# Shaping a nanobody against ThiS

The starting design is a 125-residue nanobody modelled against ThiS, a small bacterial sulfur carrier protein.

Target sequence: MARLSLTINGEAHSLELETPHVESLLVALDIPSQKGVAVAVDDRVVPRSQWASTPISNGQHIEIIRATQGG

Starting nanobody: EVQLQASGGGFVQPGGSLRLSCAASGYINEFLRIGWFRQAPGKEREFVSAISVLGEGDTYYADSVKGRFTISRDNSKNTVYLQMNSLRAEDTATYYCAPARYRGGEWTPLDGDYWGQGTQVTVSS

The two are predicted to dock like this:
């Protein structure tokens, strides 16, 4: 378990994660990994294929962007 | 690797208009935001405008250009534009585009060498 202090979508968060990676963060926030979700770490977009392998650290800025999906 | 190239500068009289283009060699969506910055001789580089390249495409402007400049994007062409209207002598500068971040109340380019030589805008009678 790692306790992280992050800014997520402009708001401060303190979270405990088993693995400090993007995918674990999305699971902890109950955000499904379905189509239409984009993530940026410190202003760099992280592709879905790299969520499980992209580390996150204290003080980072995370943006989670949900696009409206047309069918 | 993405590289950003600014173009479209020129010589124009006060009150005139120019449209700058920022073309990306790769996918512009690698960066959350793309911004325009400018530097006049003897002055420090300053922020002009930024646009989010994902989501709803939120736009941001320095106070000195609000109402005169419009930033836009065309993701199908990997390009960000800056429409500059009502140009003033004070807008004379070399204009650069770069990935941008907002931290501590300031817009700055991301670390790295993403921008080229820029494009010169000269506003003079």
């Amino acid at each position: 378990m790692a306790r992280l202090s992050l800014t997520i979508n402009g708001e401060a968060h303190s979270l405990e994660l088993e693995t400090p990676h993007v995918e674990s963060l999305l699971v902890a926030l109950d955000i499904p990994s379905q189509k239409g979700v984009a993530v940026a770490v410190d202003d760099r977009v992280v592709p879905r294929s790299q969520w499980a392998s992209t580390p996150i650290s204290n003080g980072q800025h995370i943006e989670i962007i949900r696009a409206t999906q047309g069918g | 690797e993405v590289q950003l190239q600014a173009s479209g500068g020129g010589f124009v009289q006060p009150g005139g208009s120019l449209r700058l283009s920022c073309a990306a060699s790769g996918y512009i969506n690698e960066f959350l935001r793309i911004g325009w910055f400018r530097q006049a001789p003897g002055k420090e580089r300053e922020f002009v405008s930024a646009i989010s390249v994902l989501g709803e495409g939120d736009t941001y402007y320095a106070d000195s250009v609000k109402g005169r400049f419009t930033i836009s994007r065309d993701n199908s062409k990997n390009t960000v534009y800056l429409q500059m209207n009502s140009l003033r002598a004070e807008d004379t500068a070399t204009y650069y585009c770069a990935p941008a971040r907002y931290r501590g109340g300031e817009w700055t380019p991301l670390d790295g060498d993403y921008w080229g030589q820029g494009t010169q805008v000269t506003v003079s009678s």

The structures and binding outcomes here all come from prediction, and none has been measured. Residues are numbered sequentially along each chain, without an antibody numbering scheme.

The nanobody sits over a target loop carrying Asp43, Arg44 and Val45, and over the neighbouring strands. In CDR1, Glu30 forms a salt bridge with target Arg44 and a backbone hydrogen bond with Val45, while Phe31 lies against Arg44. Leu32 rests on the target's Ala40, Asp43 and Glu63 and bonds to Asp43 backbone to backbone, and Arg33 pairs with the same aspartate. Leu54 of CDR2 covers target Val45 and Ile65. From CDR3, Arg103 engages target Asp43 and His61, Leu110 leans on Asp43, and Tyr114 hydrogen-bonds to Arg44.

Each mutant is built on, and compared with, the best design so far, which we call the baseline.

## 1. N29D and G55S

In the N29D/G55S mutant, predicted binding is about as strong as in the baseline. Binder position 29 in CDR1 only grazes target Val45, and position 55 in CDR2 only grazes Ile65, before and after. A new charge and a small hydroxyl seem to matter little at these margins, and neither is kept.

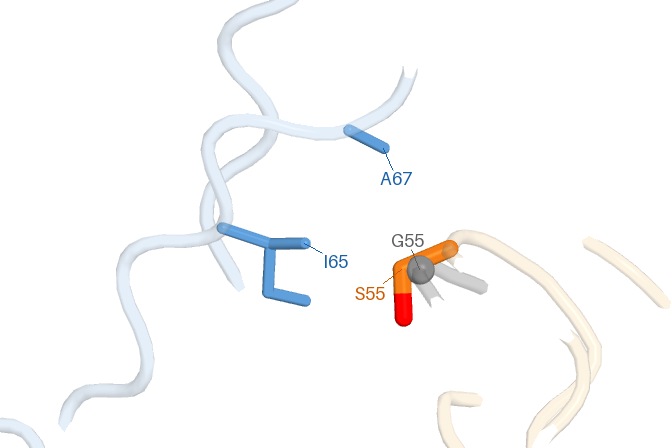
G55S near target Ile65 and Ala67, with the old side chain in gray, the new one in orange and target residues in blue. Throughout, dashed lines are the polar contacts of just the one model drawn; the discussion ignores those that don't recur across predictions.

## 2. F31H and R33V

F31H and R33V alter CDR1, and the predicted grip loosens sharply. Binder Phe31 lay against target Arg44 and Arg33 paired with Asp43, but the mutant cannot be placed reliably. Histidine offers a smaller, more polar ring, and valine cannot form a salt bridge. Either change could be responsible, so the baseline stands.

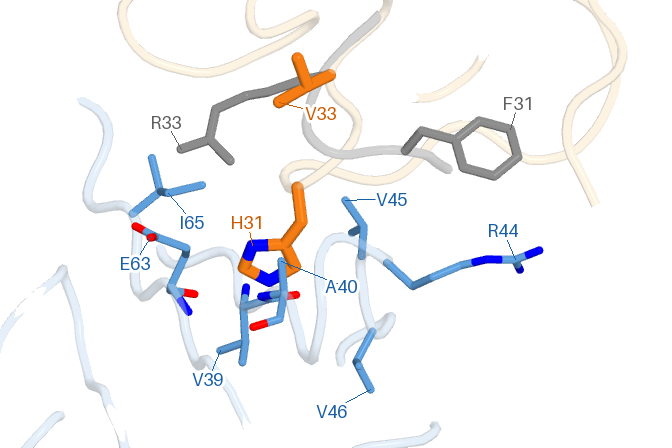
F31H and R33V laid onto the earlier design's pose, with target residues including Ala40, Arg44, Val45 and Glu63.

## 3. R103K and L110Q

The R103K/L110Q mutant is predicted to bind far less tightly than the baseline. In CDR3, Arg103 formed a salt bridge with target Asp43 and both touched and hydrogen-bonded to His61, while Leu110 leaned on Asp43. No dependable pose remains. Lysine keeps the charge without arginine's flat, many-donor tip, and glutamine makes a greasy contact polar; their effects cannot be separated.

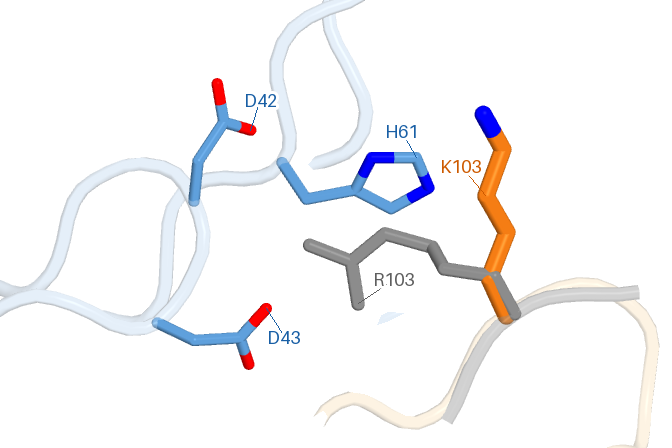
R103K laid onto the earlier design's pose, beside target Asp42, Asp43 and His61.

## 4. F31L and L110F

Following F31L and L110F, computed affinity falls below the baseline. The binder loses the ring against target Arg44 and gains one where leucine met Asp43, and its placement becomes uncertain. Both positions stay hydrophobic, which suggests that shape matters at one or both.

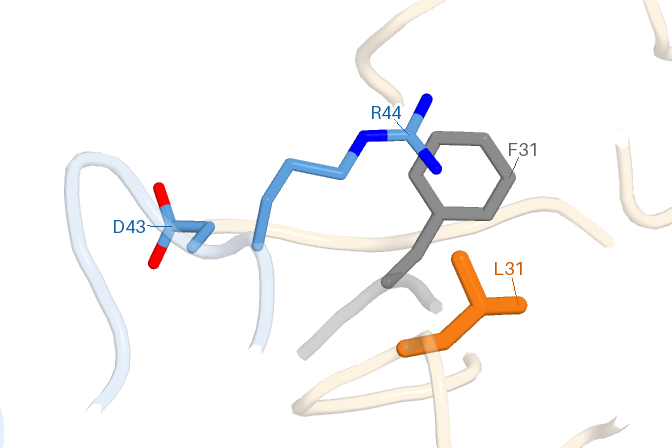
F31L beside target Asp43 and Arg44.

## 5. L54F

With L54F, the modelled interaction is weaker than in the baseline. Binder Leu54 rested on target Val45 and Ile65, whereas the phenylalanine mutant finds no convincing pose. A rigid ring may be too bulky for this aliphatic patch.

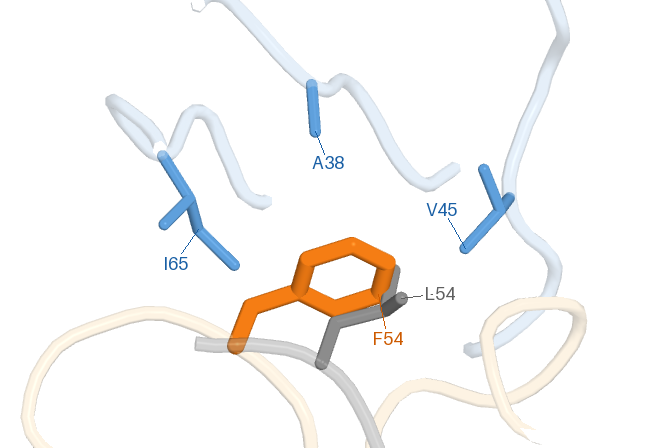
L54F with target Ala38, Val45 and Ile65.

## 6. L54R

L54R changes the same CDR2 position, and the predicted hold slackens. Again, the leucine's contacts with target Val45 and Ile65 give way to an uncertain pose. Those side chains offer a charge no partner, and arginine, like phenylalanine, is larger than leucine. The baseline keeps Leu54.

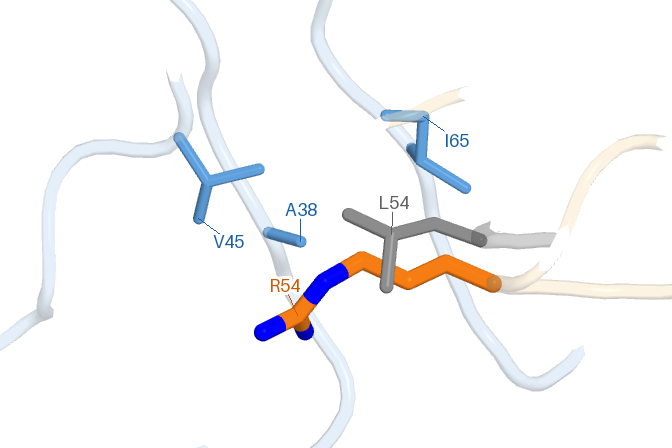
L54R with target Ala38, Val45 and Ile65.

## 7. R103K and Y114E

The R103K/Y114E mutant is expected to bind less tightly than the baseline. Binder Arg103 linked target Asp43 and His61, and Tyr114 hydrogen-bonded to Arg44. Glutamate could in principle pair with Arg44, but no reliable complex emerges. Both mutants with Lys103 have now fared poorly, although each carries a second substitution that may be the cause.

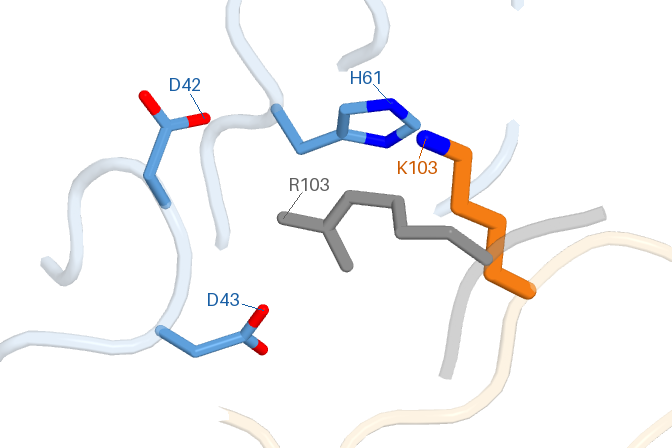
R103K near target Asp42, Asp43 and His61.

## 8. V53T

After V53T, predicted affinity rises above the baseline. Binder Val53 in CDR2 had no lasting contact with the target, and threonine just brushes Val45. So faint a contact hardly explains the gain; swapping a methyl for a hydroxyl at nearly constant size may instead help the loop settle. This mutant becomes the baseline.

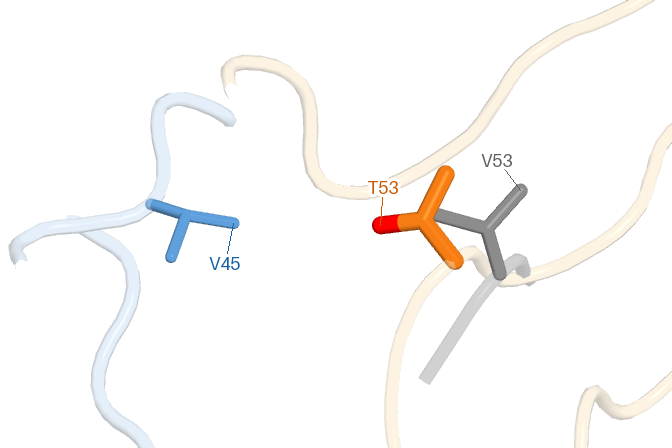
V53T next to target Val45.

## 9. E30D

In the E30D mutant, computed binding is about level with the baseline. Binder Glu30 shows no salt bridge in the current baseline, only its backbone hydrogen bond to target Val45, and aspartate preserves that. A main-chain bond plausibly cares little about side-chain length. Glu30 stays.

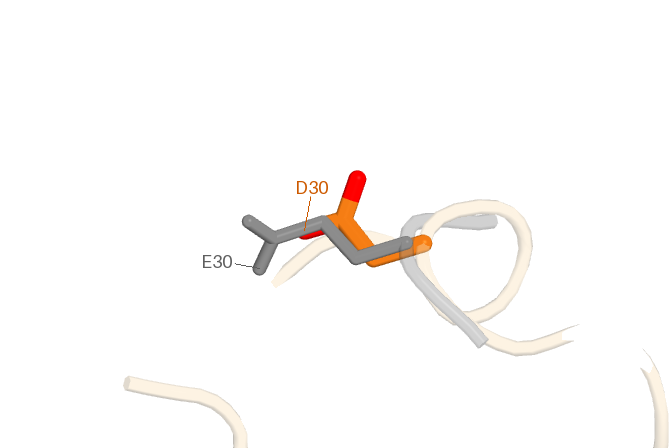
E30D, with no target residue close enough to be drawn.

## 10. S52L and G55S

S52L and G55S modify CDR2, and the modelled grip tightens. Binder Ser52 made no consistent contact, but leucine reaches target Ile65, a natural hydrophobic partner. Position 55 goes from skimming Ile65 to resting against Thr68. The gain comes despite the loss of binder Arg33's salt bridge to Asp43.

G55S made little difference in mutant 1, which hints that the leucine matters more, but neither was tested alone. Both are carried forward.

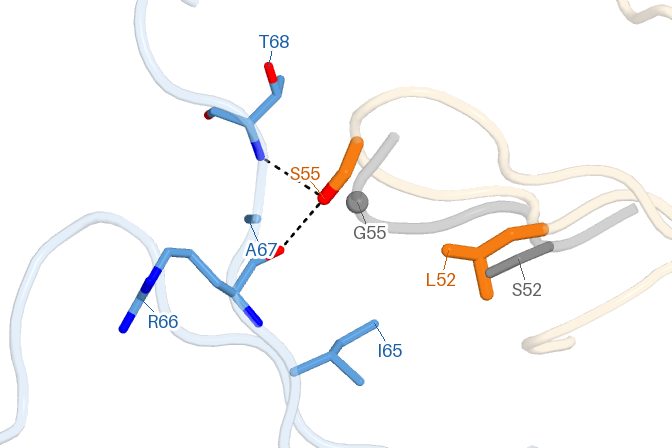
G55S and S52L with target Ile65, Arg66, Ala67 and Thr68.

## 11. F31W, L32Y and S55D

The F31W/L32Y/S55D mutant is predicted to bind much more weakly than the baseline. Binder Phe31 met target Arg44, Ser55 met Thr68, and Leu32 nestled among Ala40, Asp43, Val45 and Glu63. The mutant has no trustworthy pose. Two enlarged neighbours may crowd the centre of the interface, though the new charge at 55 could also contribute.

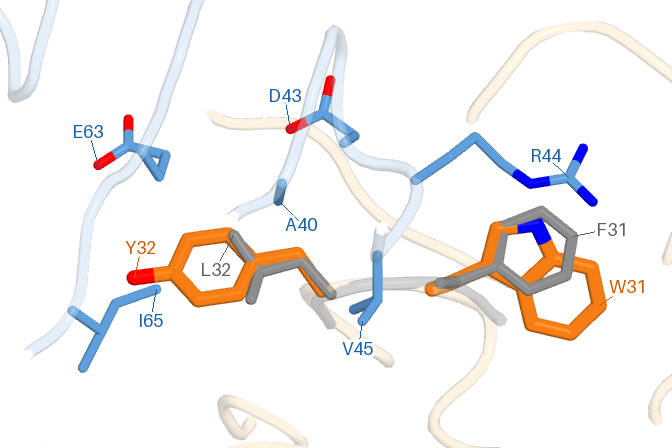
L32Y and F31W among target Ala40, Asp43, Arg44, Val45, Glu63 and Ile65.

## 12. L32P

With L32P, computed affinity drops steeply from the baseline. Proline still touches target Ala40 and Asp43, but loses the leucine's contacts with Val45 and Glu63 and its backbone hydrogen bond to Asp43. This fits a residue with a short reach and no amide hydrogen to donate. Binder Arg33 regains its salt bridge to Asp43, which does not compensate, and Leu32 stays.

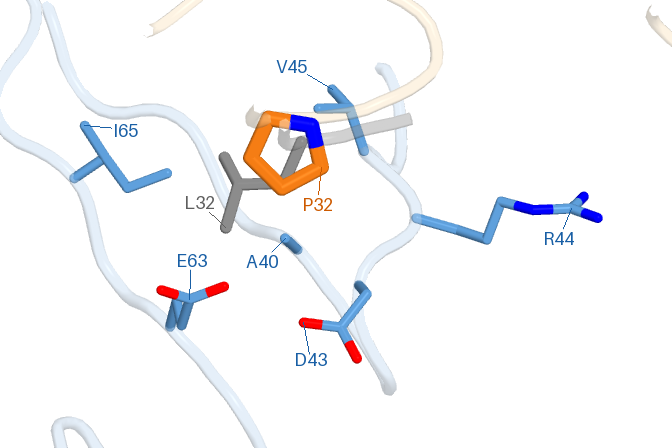
L32P among target Ala40, Asp43, Arg44, Val45, Glu63 and Ile65.

## 13. L32Y, L52M and S55G

In the L32Y/L52M/S55G mutant, predicted binding is far weaker than in the baseline. The substitutions replace the binder's central Leu32, the leucine against target Ile65 and the serine against Thr68, and the model cannot settle on a pose. Tyr32 is shared with mutant 11, making its bulk a suspect, though it is never tested alone.

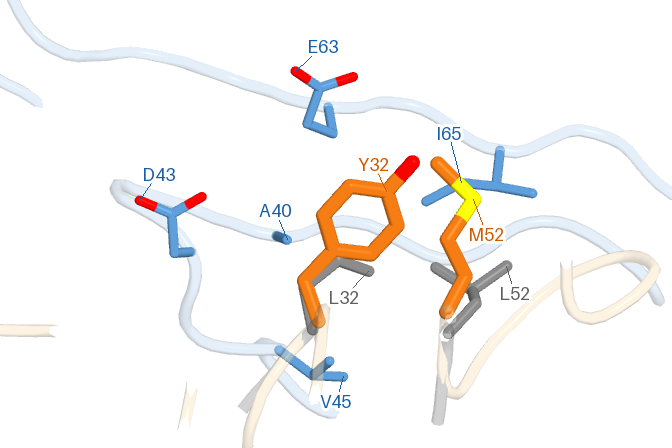
L32Y and L52M with target Ala40, Asp43, Val45, Glu63 and Ile65.

## 14. E30T, L54V and E56G

The binder takes on E30T, L54V and E56G, and its predicted hold strengthens. Thr30 keeps the backbone bond to target Val45 but gives up the salt bridge to Arg44, which Glu30 had recovered in this baseline. Val54 sits against Ala38 and Val45, where leucine met Val45 and Ile65. Gly56 drops the glutamate's faint contact with Thr68.

A smaller residue at 54 may fit better, consistent with the results for phenylalanine and arginine, but the credit cannot be divided. All three enter the baseline.

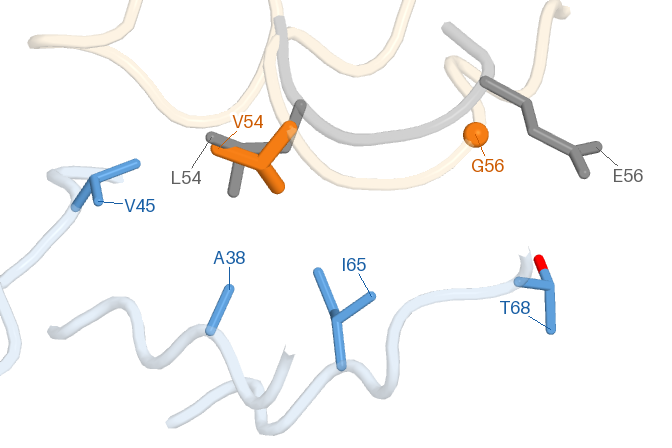
L54V and E56G with target Ala38, Val45, Ile65 and Thr68.

## 15. D58G and W107V

The D58G/W107V mutant is expected to bind more tightly than the baseline. Neither position 58 in CDR2 nor 107 in CDR3 holds a contact with the target, before or after. Elsewhere, binder Arg33 regains its salt bridge to Asp43, Arg103 adds one to Glu63, and Val54 reaches Ile65. The effect looks indirect, perhaps through the way the loops lie, and both substitutions are kept.

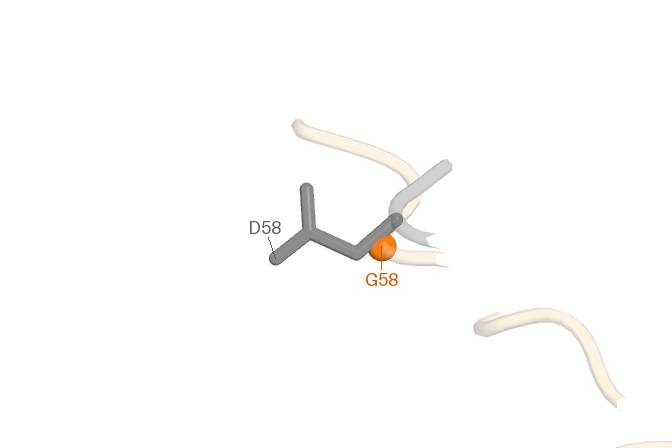
D58G, with no target residue near enough to be drawn.

## 16. N29T, T30S and S55G

Following N29T, T30S and S55G, modelled affinity decreases from the baseline. Local contacts are unchanged: binder position 29 grazes target Val45, 30 keeps its backbone bond to Val45, and 55, by now only skimming Ile65 and Ala67, continues to do so. Binder Val54, however, loses Ile65. A more flexible glycine next door might explain this, but the CDR1 changes cannot be excluded. None is kept.

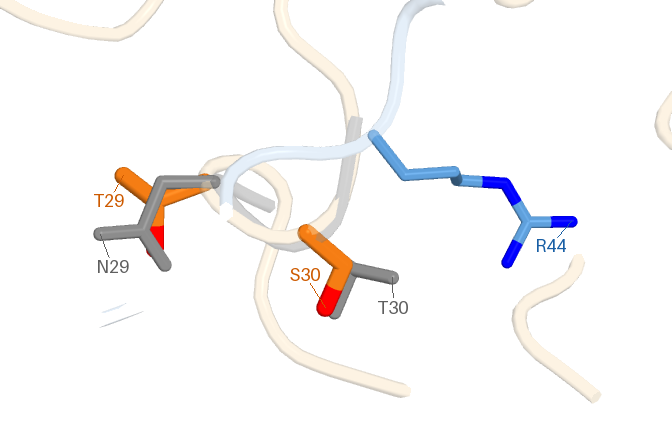
T30S and N29T near target Arg44.

## 17. T53I

With T53I, the predicted interaction is much weaker than in the baseline. Binder Thr53 brushed target Val45, and isoleucine makes no persistent contact, a change too small to explain so large a drop. Since threonine also outperformed valine, this position probably favors a small polar group, perhaps to support the loop's shape. Thr53 remains.

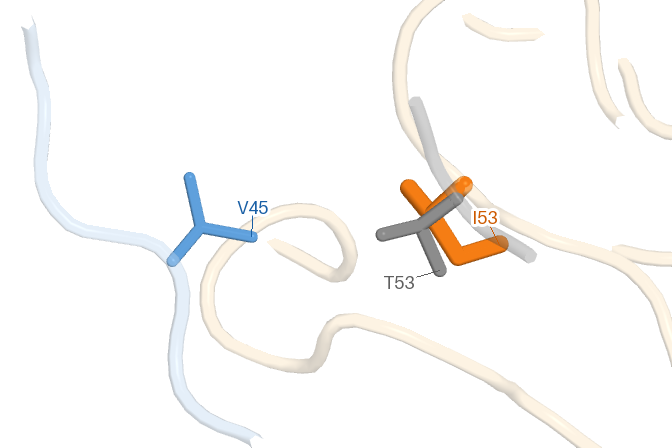
T53I next to target Val45.

## The resulting design

The best design overall is mutant 15, which carries E30T, S52L, V53T, L54V, G55S, E56G, D58G and W107V. It is predicted to bind far better than the start, with a confidently modelled interface.

Final nanobody: EVQLQASGGGFVQPGGSLRLSCAASGYINTFLRIGWFRQAPGKEREFVSAILTVSGGGTYYADSVKGRFTISRDNSKNTVYLQMNSLRAEDTATYYCAPARYRGGEVTPLDGDYWGQGTQVTVSS

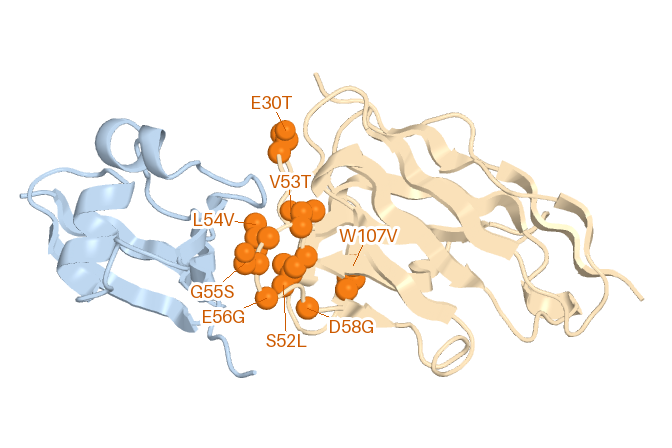
The whole final complex, with the target in pale blue, the binder in pale orange and side chains that differ from the start as orange spheres.

## What ThiS wants from a binder

The predictions favor a CDR1 that bonds through its backbone to target Asp43 and Val45. Binder Leu32 is central, touching Ala40, Asp43, Val45, Glu63 and Ile65 in the final model. Proline there is strongly disfavored, as are both combinations containing tyrosine. Position 30 is more forgiving and can do without a negative charge.

The target's acidic Asp43 and Glu63 are met by binder Arg33 and Arg103, with the latter also engaging His61 and Leu110 resting against Asp43. Target Arg44 is attended by Phe31, Tyr114 and a salt bridge from framework Glu1. Every mutant that altered positions 31, 33, 103, 110 or 114 had lower predicted affinity, so these residues are best retained, although none was changed alone.

On the target's hydrophobic patch of Ala38, Val45 and Ile65, the models favor modest aliphatic side chains, leucine at binder position 52 and valine at 54, with threonine at 53 between them. They argue against phenylalanine or arginine at 54 and isoleucine at 53. Positions outside the interface also deserve attention, since Gly58 and Val107 together improve predicted binding without a lasting contact of their own.